# Side-chain swaps in a minibinder against a Nocardioides Asp23/Gls24 protein

The target is an Asp23/Gls24 family envelope stress response protein from Nocardioides.

Target sequence: MSSPPSSPTTPADAAGSEPADRVAAAVLAVAGVDGLHGGAHGEVATYLPGRRVVGVRLRDPGCAVHVVLAWGVPIAGTAELVRRAVNGLVAGPVDVTIEDVSPPTVPAGPAS

Starting binder sequence: SDDEEYEIELTFKDENGEEVKEYLTVYVKDGDLDLSAVLYSSEGKNVTLKAKSEFFINKVKEAIKQ

Computed backbone of the complex, before any changes:
């Protein structure tokens, strides 16, 4: 049956069976990615029954992903890693948008 | 003529401690930064940068001055 219908946002389903769930997981696994971002007005998401995957918009073909990066990693280089990770899952063009670059947390060293 | 375009160089270190240089095109409109910027990847694909946080703006300003 469908996943829980009343979740207000996408729960982190471990089963991740939808393409958007797999894209989101792959993006978050890239070093230097602090998170997915829904755009300035929450407009970037994939809508599924009873939930949405924030920061991932599937297209026909391709997809768009919107992220926040940690300061200290190469910006274009990390975005390219994101693009490649997504291209392992989704055929077609992958557009990467960086919605912010945030201060690193305590474990990250300062960028030069 | 009251709009300007800068290409700035940002230097980062990768996981191995090696320097990585990246170039960011920055637009200045009436003295304010407009960071709806495009970065160029080594594969010739563009990355859209919309970062507008005060933290990141200050990093860009430091790079322009240096």
């Amino acid at each position: 049956m469908s996943s829980p219908p009343s979740s207000p946002t996408t729960p982190a389903d471990a089963a991740g069976s939808e393409p958007a769930d797999r894209v989101a997981a792959a993006v978050l696994a890239v070093a230097g990615v602090d998170g997915l971002h829904g755009g300035a007005h929450g407009e970037v998401a994939t809508y599924l029954p009873g939930r949405r995957v924030v920061g991932v918009r599937l297209r026909d073909p391709g997809c768009a992903v919107h992220v926040v990066l940690a300061w200290g990693v190469p910006i274009a280089g990390t975005a390219e890693l994101v693009r490649r990770a997504v291209n392992g899952l989704v055929a077609g063009p992958v557009d990467v948008t960086i919605e912010d670059v945030s201060p690193p947390t305590v474990p990250a060293g300062p960028a030069s | 003529s009251d709009d300007e375009e800068y290409e700035i160089e940002l230097t980062f270190k990768d996981e191995n401690g090696e320097e990585v240089k990246e170039y960011l095109t920055v637009y200045v409109k009436d003295g304010d930064l407009d960071l709806s910027a495009v970065l160029y990847s080594s594969e010739g694909k563009n990355v859209t940068l919309k970062a507008k946080s005060e933290f990141f703006i200050n990093k860009v300003k430091e790079a322009i001055k240096q």

All structures and binding outcomes described here come from computation, not measurement.

## Step 1. Leu49→Asp

Leu49→Asp sends computed binding far down from the starting design, which serves as the template until a variant improves on it. Leu49, on the binder's fourth strand, rests against target Ile98, whereas the variant has no reliable bound arrangement. Burying a carboxylate against this hydrophobic side chain is probably too costly.

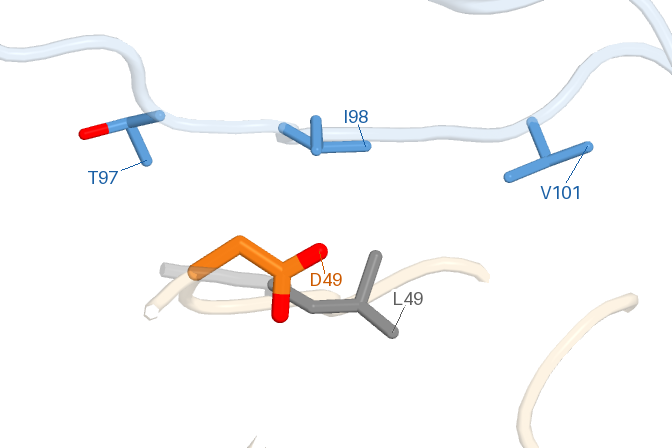
Leu49→Asp, with the old side chain in gray, the new one in orange and target Thr97, Ile98 and Val101 in blue. These views use one predicted model apiece and draw its polar contacts as dashes; the description keeps to bonds found in a majority of the models.

## Step 2. Leu10→Ile/Glu43→Leu/Lys52→Arg

With Leu10→Ile/Glu43→Leu/Lys52→Arg, computed binding stays about level, and the template is kept. In a binder loop, Arg52 forms a salt bridge with target Glu99, which lysine only grazed, and on the first strand Ile10 meets target Trp71. Leu43 trades a salt bridge with target Arg84 for contact with target Ala76, while binder Leu39 leaves target Ile75 and Ala76. Gains and losses may cancel.

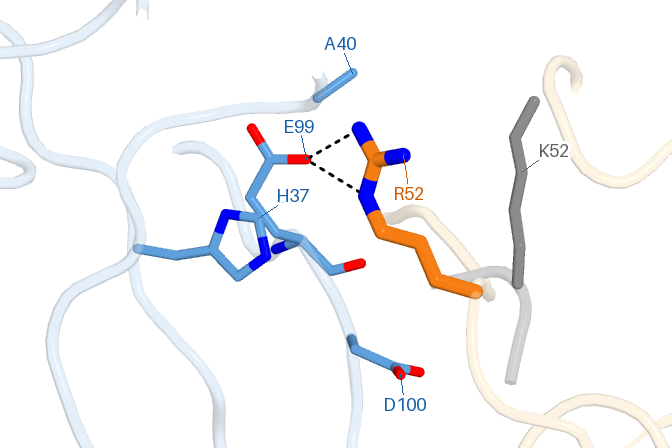
Lys52→Arg beside target His37, Ala40, Glu99 and Asp100.

## Step 3. Lys45→Gln

Lys45→Gln leaves computed binding essentially unchanged and is not adopted. This fourth-strand swap removes a positive charge near target Arg83 while preserving contact with it, suggesting that the repulsion costs little.

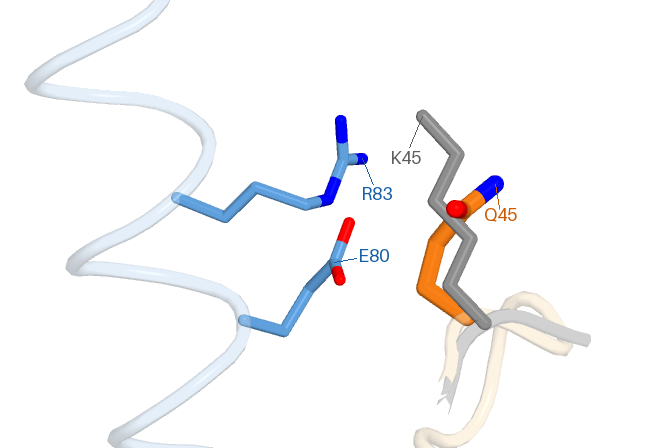
Lys45→Gln with target Glu80 and Arg83.

## Step 4. Thr48→Leu/Leu49→Tyr/Lys52→Asn

Computed binding goes down with Thr48→Leu/Leu49→Tyr/Lys52→Asn. Binder Thr48 pairs with a target strand through backbone hydrogen bonds to Val96 and Ile98, and Leu48 keeps only the latter. Tyr49 adds contact with target Ile75, but Asn52 has no lasting partner. Weaker strand pairing could explain the decline, although no swap is isolated.

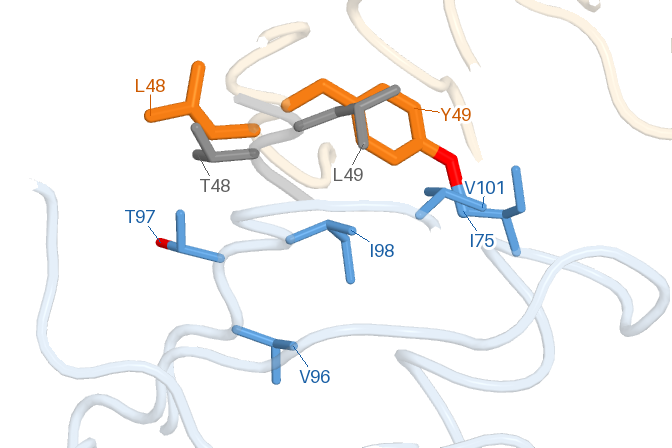
Thr48→Leu/Leu49→Tyr with target Ile75, Val96, Thr97, Ile98 and Val101.

## Step 5. Glu43→Lys/Lys52→Ala/Lys59→Arg

Glu43→Lys/Lys52→Ala/Lys59→Arg brings computed binding down sharply. In the template, loop residue Glu43 pairs with target Arg84, and helix residue Lys59 leans on target Trp71. The variant cannot be placed with confidence. Charge reversal near target Arg84 is one possible cause, but either other swap may contribute.

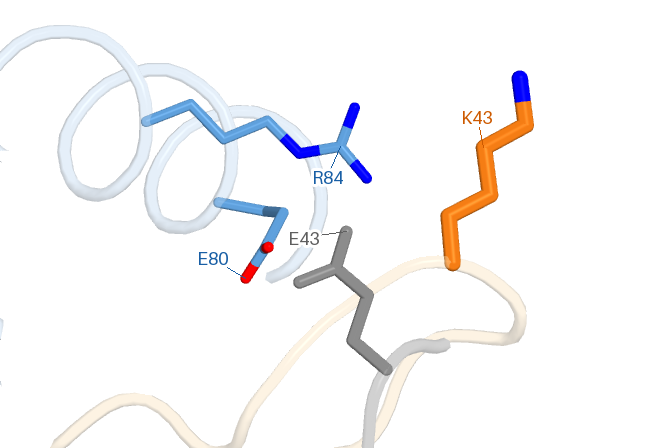
Glu43→Lys, overlaid on the template's pose, with target Glu80 and Arg84.

## Step 6. Thr11→His/Glu43→Tyr/Ala51→Lys

A large drop in computed binding follows Thr11→His/Glu43→Tyr/Ala51→Lys. Binder Thr11 has no steady target contact to lose, whereas Ala51 sits against target Asp100. Lysine may crowd that spot, and Tyr43 cannot form the salt bridge to target Arg84. Without a dependable model of the complex, both explanations remain tentative.

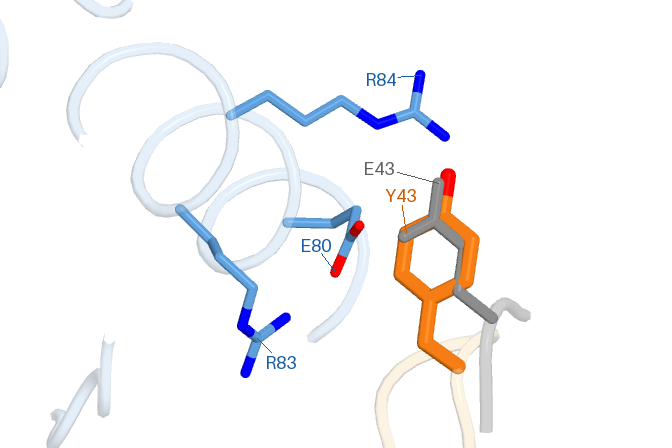
Glu43→Tyr, overlaid on the template's pose, with target Glu80, Arg83 and Arg84.

## Step 7. Leu10→Ala

After Leu10→Ala, computed binding goes far down. Binder Leu10 only brushes target Ile75, so direct contacts do not explain why the variant lacks a clear docking position. The leucine may instead support the binder's own core.

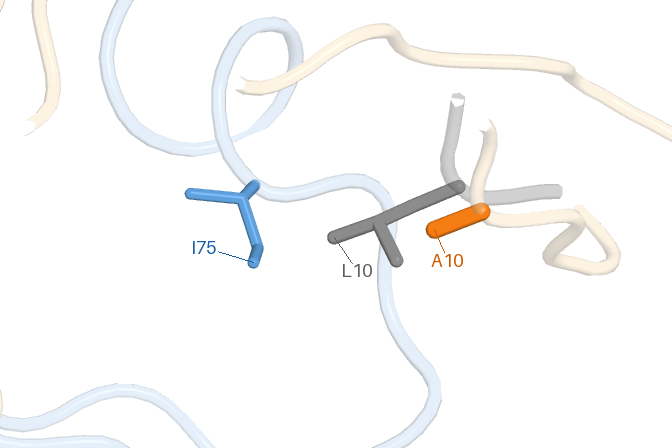
Leu10→Ala near target Ile75.

## Step 8. Glu22→Lys

Glu22→Lys drives computed binding steeply down. From the binder's second strand, Glu22 hydrogen-bonds to the backbone of target Ile75, Ala76 and Gly77, at the start of a helix. A carboxylate suits the exposed amide groups and partial positive charge of such a site. Lysine cannot cap the helix this way, which probably explains why no convincing complex emerges.

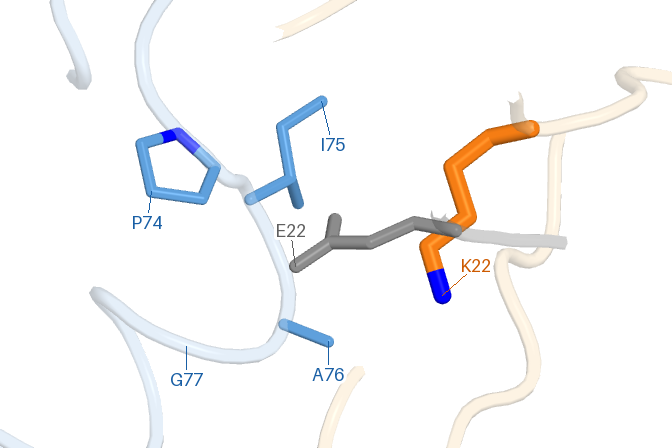
Glu22→Lys with target Pro74, Ile75, Ala76 and Gly77.

## Step 9. Phe56→Gly

With Phe56→Gly, computed binding falls far below that of the template. Phe56 extends from the binder helix onto target Trp71, Ile75 and Val101, while the variant's placement is uncertain. Glycine removes the ring covering this hydrophobic patch and may also loosen the helix.

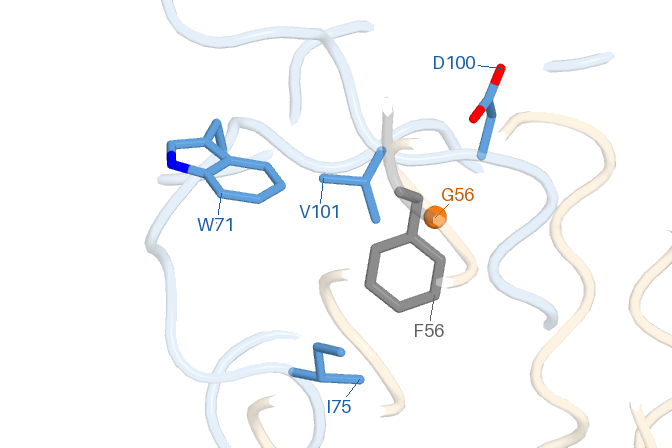
Phe56→Gly with target Trp71, Ile75, Asp100 and Val101.

## Step 10. Asn46→Glu

Computed binding holds roughly steady with Asn46→Glu, and the template stays. Asn46, on the fourth strand, bonds to target Arg83 through its backbone, whereas Glu46 makes no persistent contact. That hydrogen bond appears dispensable.

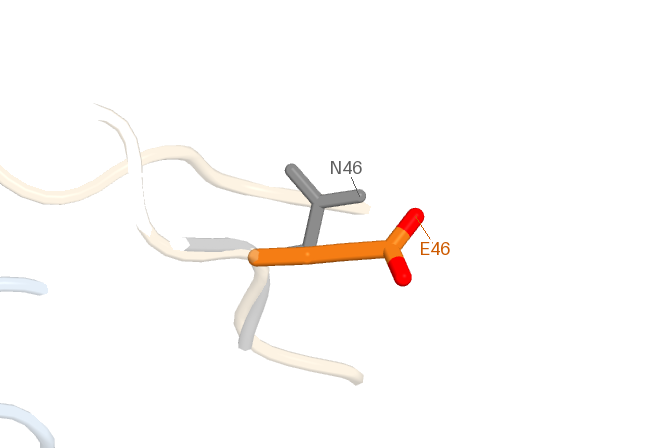
Asn46→Glu, with no target residue near enough to draw.

## Step 11. Phe12→Met/Glu22→Tyr/Ala51→Lys

Phe12→Met/Glu22→Tyr/Ala51→Lys takes computed binding down by a wide margin. In the template, first-strand Phe12 lies along the target from Trp71 to Ile75; the variant has no trustworthy pose. Loss of the Glu22 helix cap would fit step 8, but Ala51→Lys also features in the drop at step 6, so the cause is unresolved.

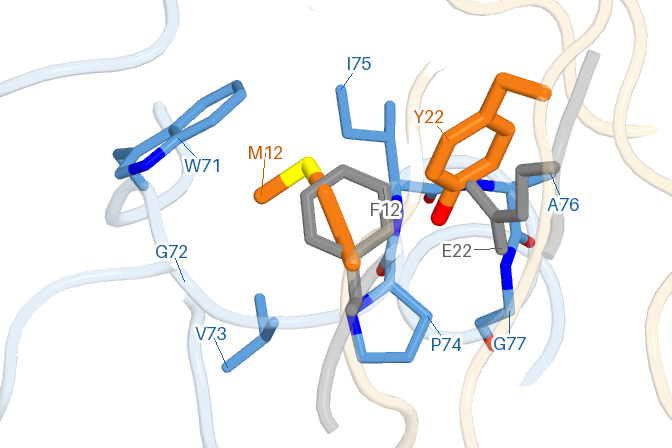
Phe12→Met/Glu22→Tyr, overlaid on the template's pose, with target Trp71 through Gly77.

## Step 12. Lys52→Arg

Computed binding goes up with Lys52→Arg, and this variant becomes the template. Where lysine skims target Glu99 and Asp100, arginine lies against both and reaches target Ala40. It forms a salt bridge with Glu99, hydrogen-bonds to that residue's backbone and bonds to Asp100 through its own backbone. Binder Lys50 also gains a salt bridge to Glu99.

The broad guanidinium group, with its several hydrogen-bond donors, seems well suited to this acidic loop. The accompanying swaps in step 2 presumably offset the benefit.

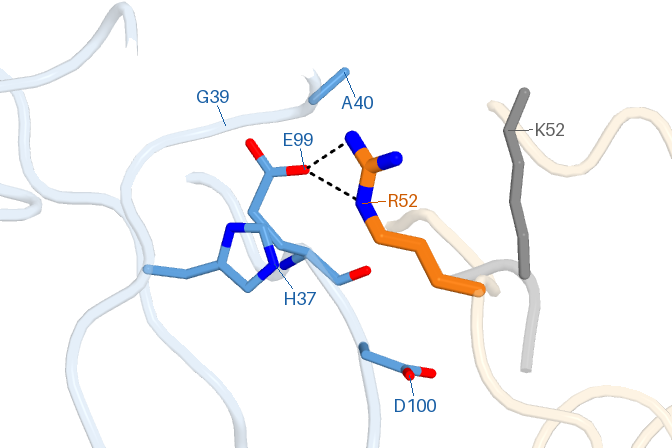
Lys52→Arg with target His37, Gly39, Ala40, Glu99 and Asp100.

## Step 13. Lys50→Thr

Lys50→Thr moves computed binding down from the new template. Threonine preserves the fourth strand's backbone hydrogen bond to target Ile98 but loses both packing and the salt bridge with target Glu99. Binder Leu49 also parts from target Ile75. Lysine's reach and charge therefore appear useful beyond strand pairing.

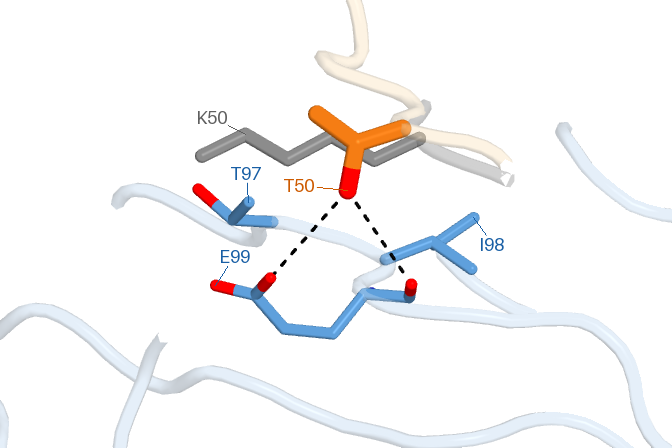
Lys50→Thr with target Thr97, Ile98 and Glu99.

## Step 14. Lys13→Arg/Leu39→Tyr/Leu49→Phe

Under Lys13→Arg/Leu39→Tyr/Leu49→Phe, computed binding goes down. Binder residue 13 remains peripheral. Phe49 gains target Val101, but third-strand Tyr39 gives up the leucine's contacts with target Ile75 and Ala76. Binder Arg52 also loses target Ala40 and its bond to the Glu99 backbone. The larger rings may shift the fit, though their separate effects are unknown.

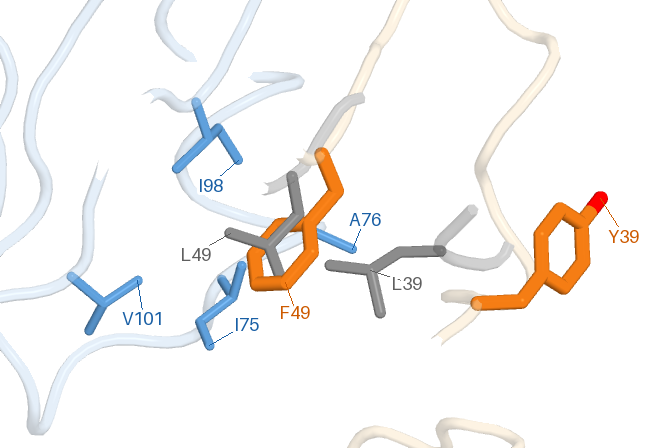
Leu39→Tyr/Leu49→Phe with target Ile75, Ala76, Ile98 and Val101.

## Step 15. Phe12→Gln/Ser41→Val/Lys45→Phe

Phe12→Gln/Ser41→Val/Lys45→Phe sends computed binding up, and all three swaps enter the template. Gln12 still follows the target loop from Trp71 to Pro74, giving up Ile75 but hydrogen-bonding to the backbone of Gly72, as the backbone of binder Lys13 now does too. On the third strand, Val41 meets target Ala76 and Glu80, where serine had no stable contact. Phe45 replaces a like charge beside target Arg83 with a ring spanning target Ala79, Arg83 and Val96.

These gains apparently outweigh some contacts lost by binder Glu22 and Phe56. Step 3 suggests that removing the charge at position 45 is not enough, but no single swap can be credited.

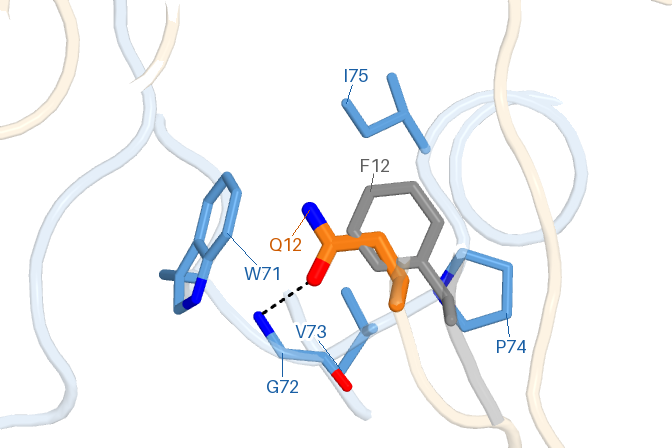
Phe12→Gln with target Trp71 through Ile75.

## Step 16. Ser1→Gln/Glu15→Tyr/Lys50→Arg

Computed binding goes down with Ser1→Gln/Glu15→Tyr/Lys50→Arg, so the template stands. Binder loop positions 1 and 15 make no sustained target contact before or after. Arg50 keeps the backbone bond to target Ile98 and still touches Glu99, but the salt bridge disappears. That loss echoes step 13 and may be responsible, although indirect effects of the other swaps cannot be excluded.

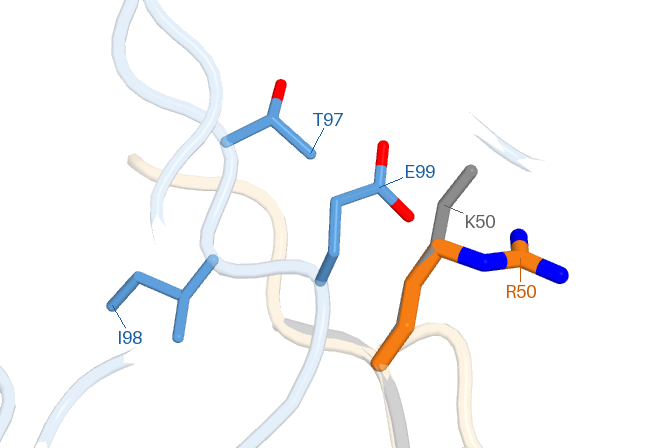
Lys50→Arg with target Thr97, Ile98 and Glu99.

## Final design and what the target favors

The best design is that of step 15, carrying Phe12→Gln/Ser41→Val/Lys45→Phe/Lys52→Arg. Its computed binding is far above that of the starting design, and its interface is predicted with confidence.

Final binder sequence: SDDEEYEIELTQKDENGEEVKEYLTVYVKDGDLDLSAVLYVSEGFNVTLKARSEFFINKVKEAIKQ

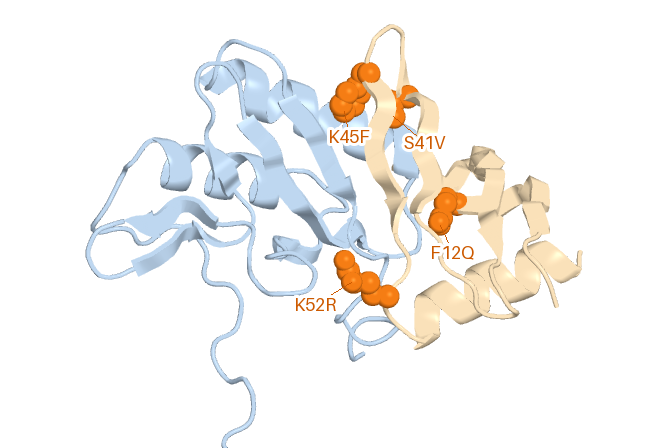
The whole final complex, with the target in pale blue, the binder in pale orange and side chains that differ from the start as orange spheres.

The predictions favor a binder strand that pairs with the backbone of target Ile98 through positions 48 and 50, with aliphatic Val47 and Leu49 covering the adjacent hydrophobic surface. Aromatic Phe55 and Phe56 on the binder helix meet target Trp71, as does a sizeable hydrophobic residue at position 10. Charges need precise placement: glutamate at binder position 22 caps the target helix, while lysine at 50 and arginine at 52 engage target Glu99. Glutamine at 12, valine at 41 and phenylalanine at 45 are favored as a set, adding hydrogen bonding at target Gly72 and packing along the target helix.

The predictions argue against aspartate at binder position 49, charge reversal at 22, removing the bulk of Leu10 or Phe56, and giving up the Lys50 salt bridge. Aromatic rings at 39 or 49, lysine or tyrosine at 43 and lysine at 51 also look unfavorable, though that evidence comes only from combined swaps.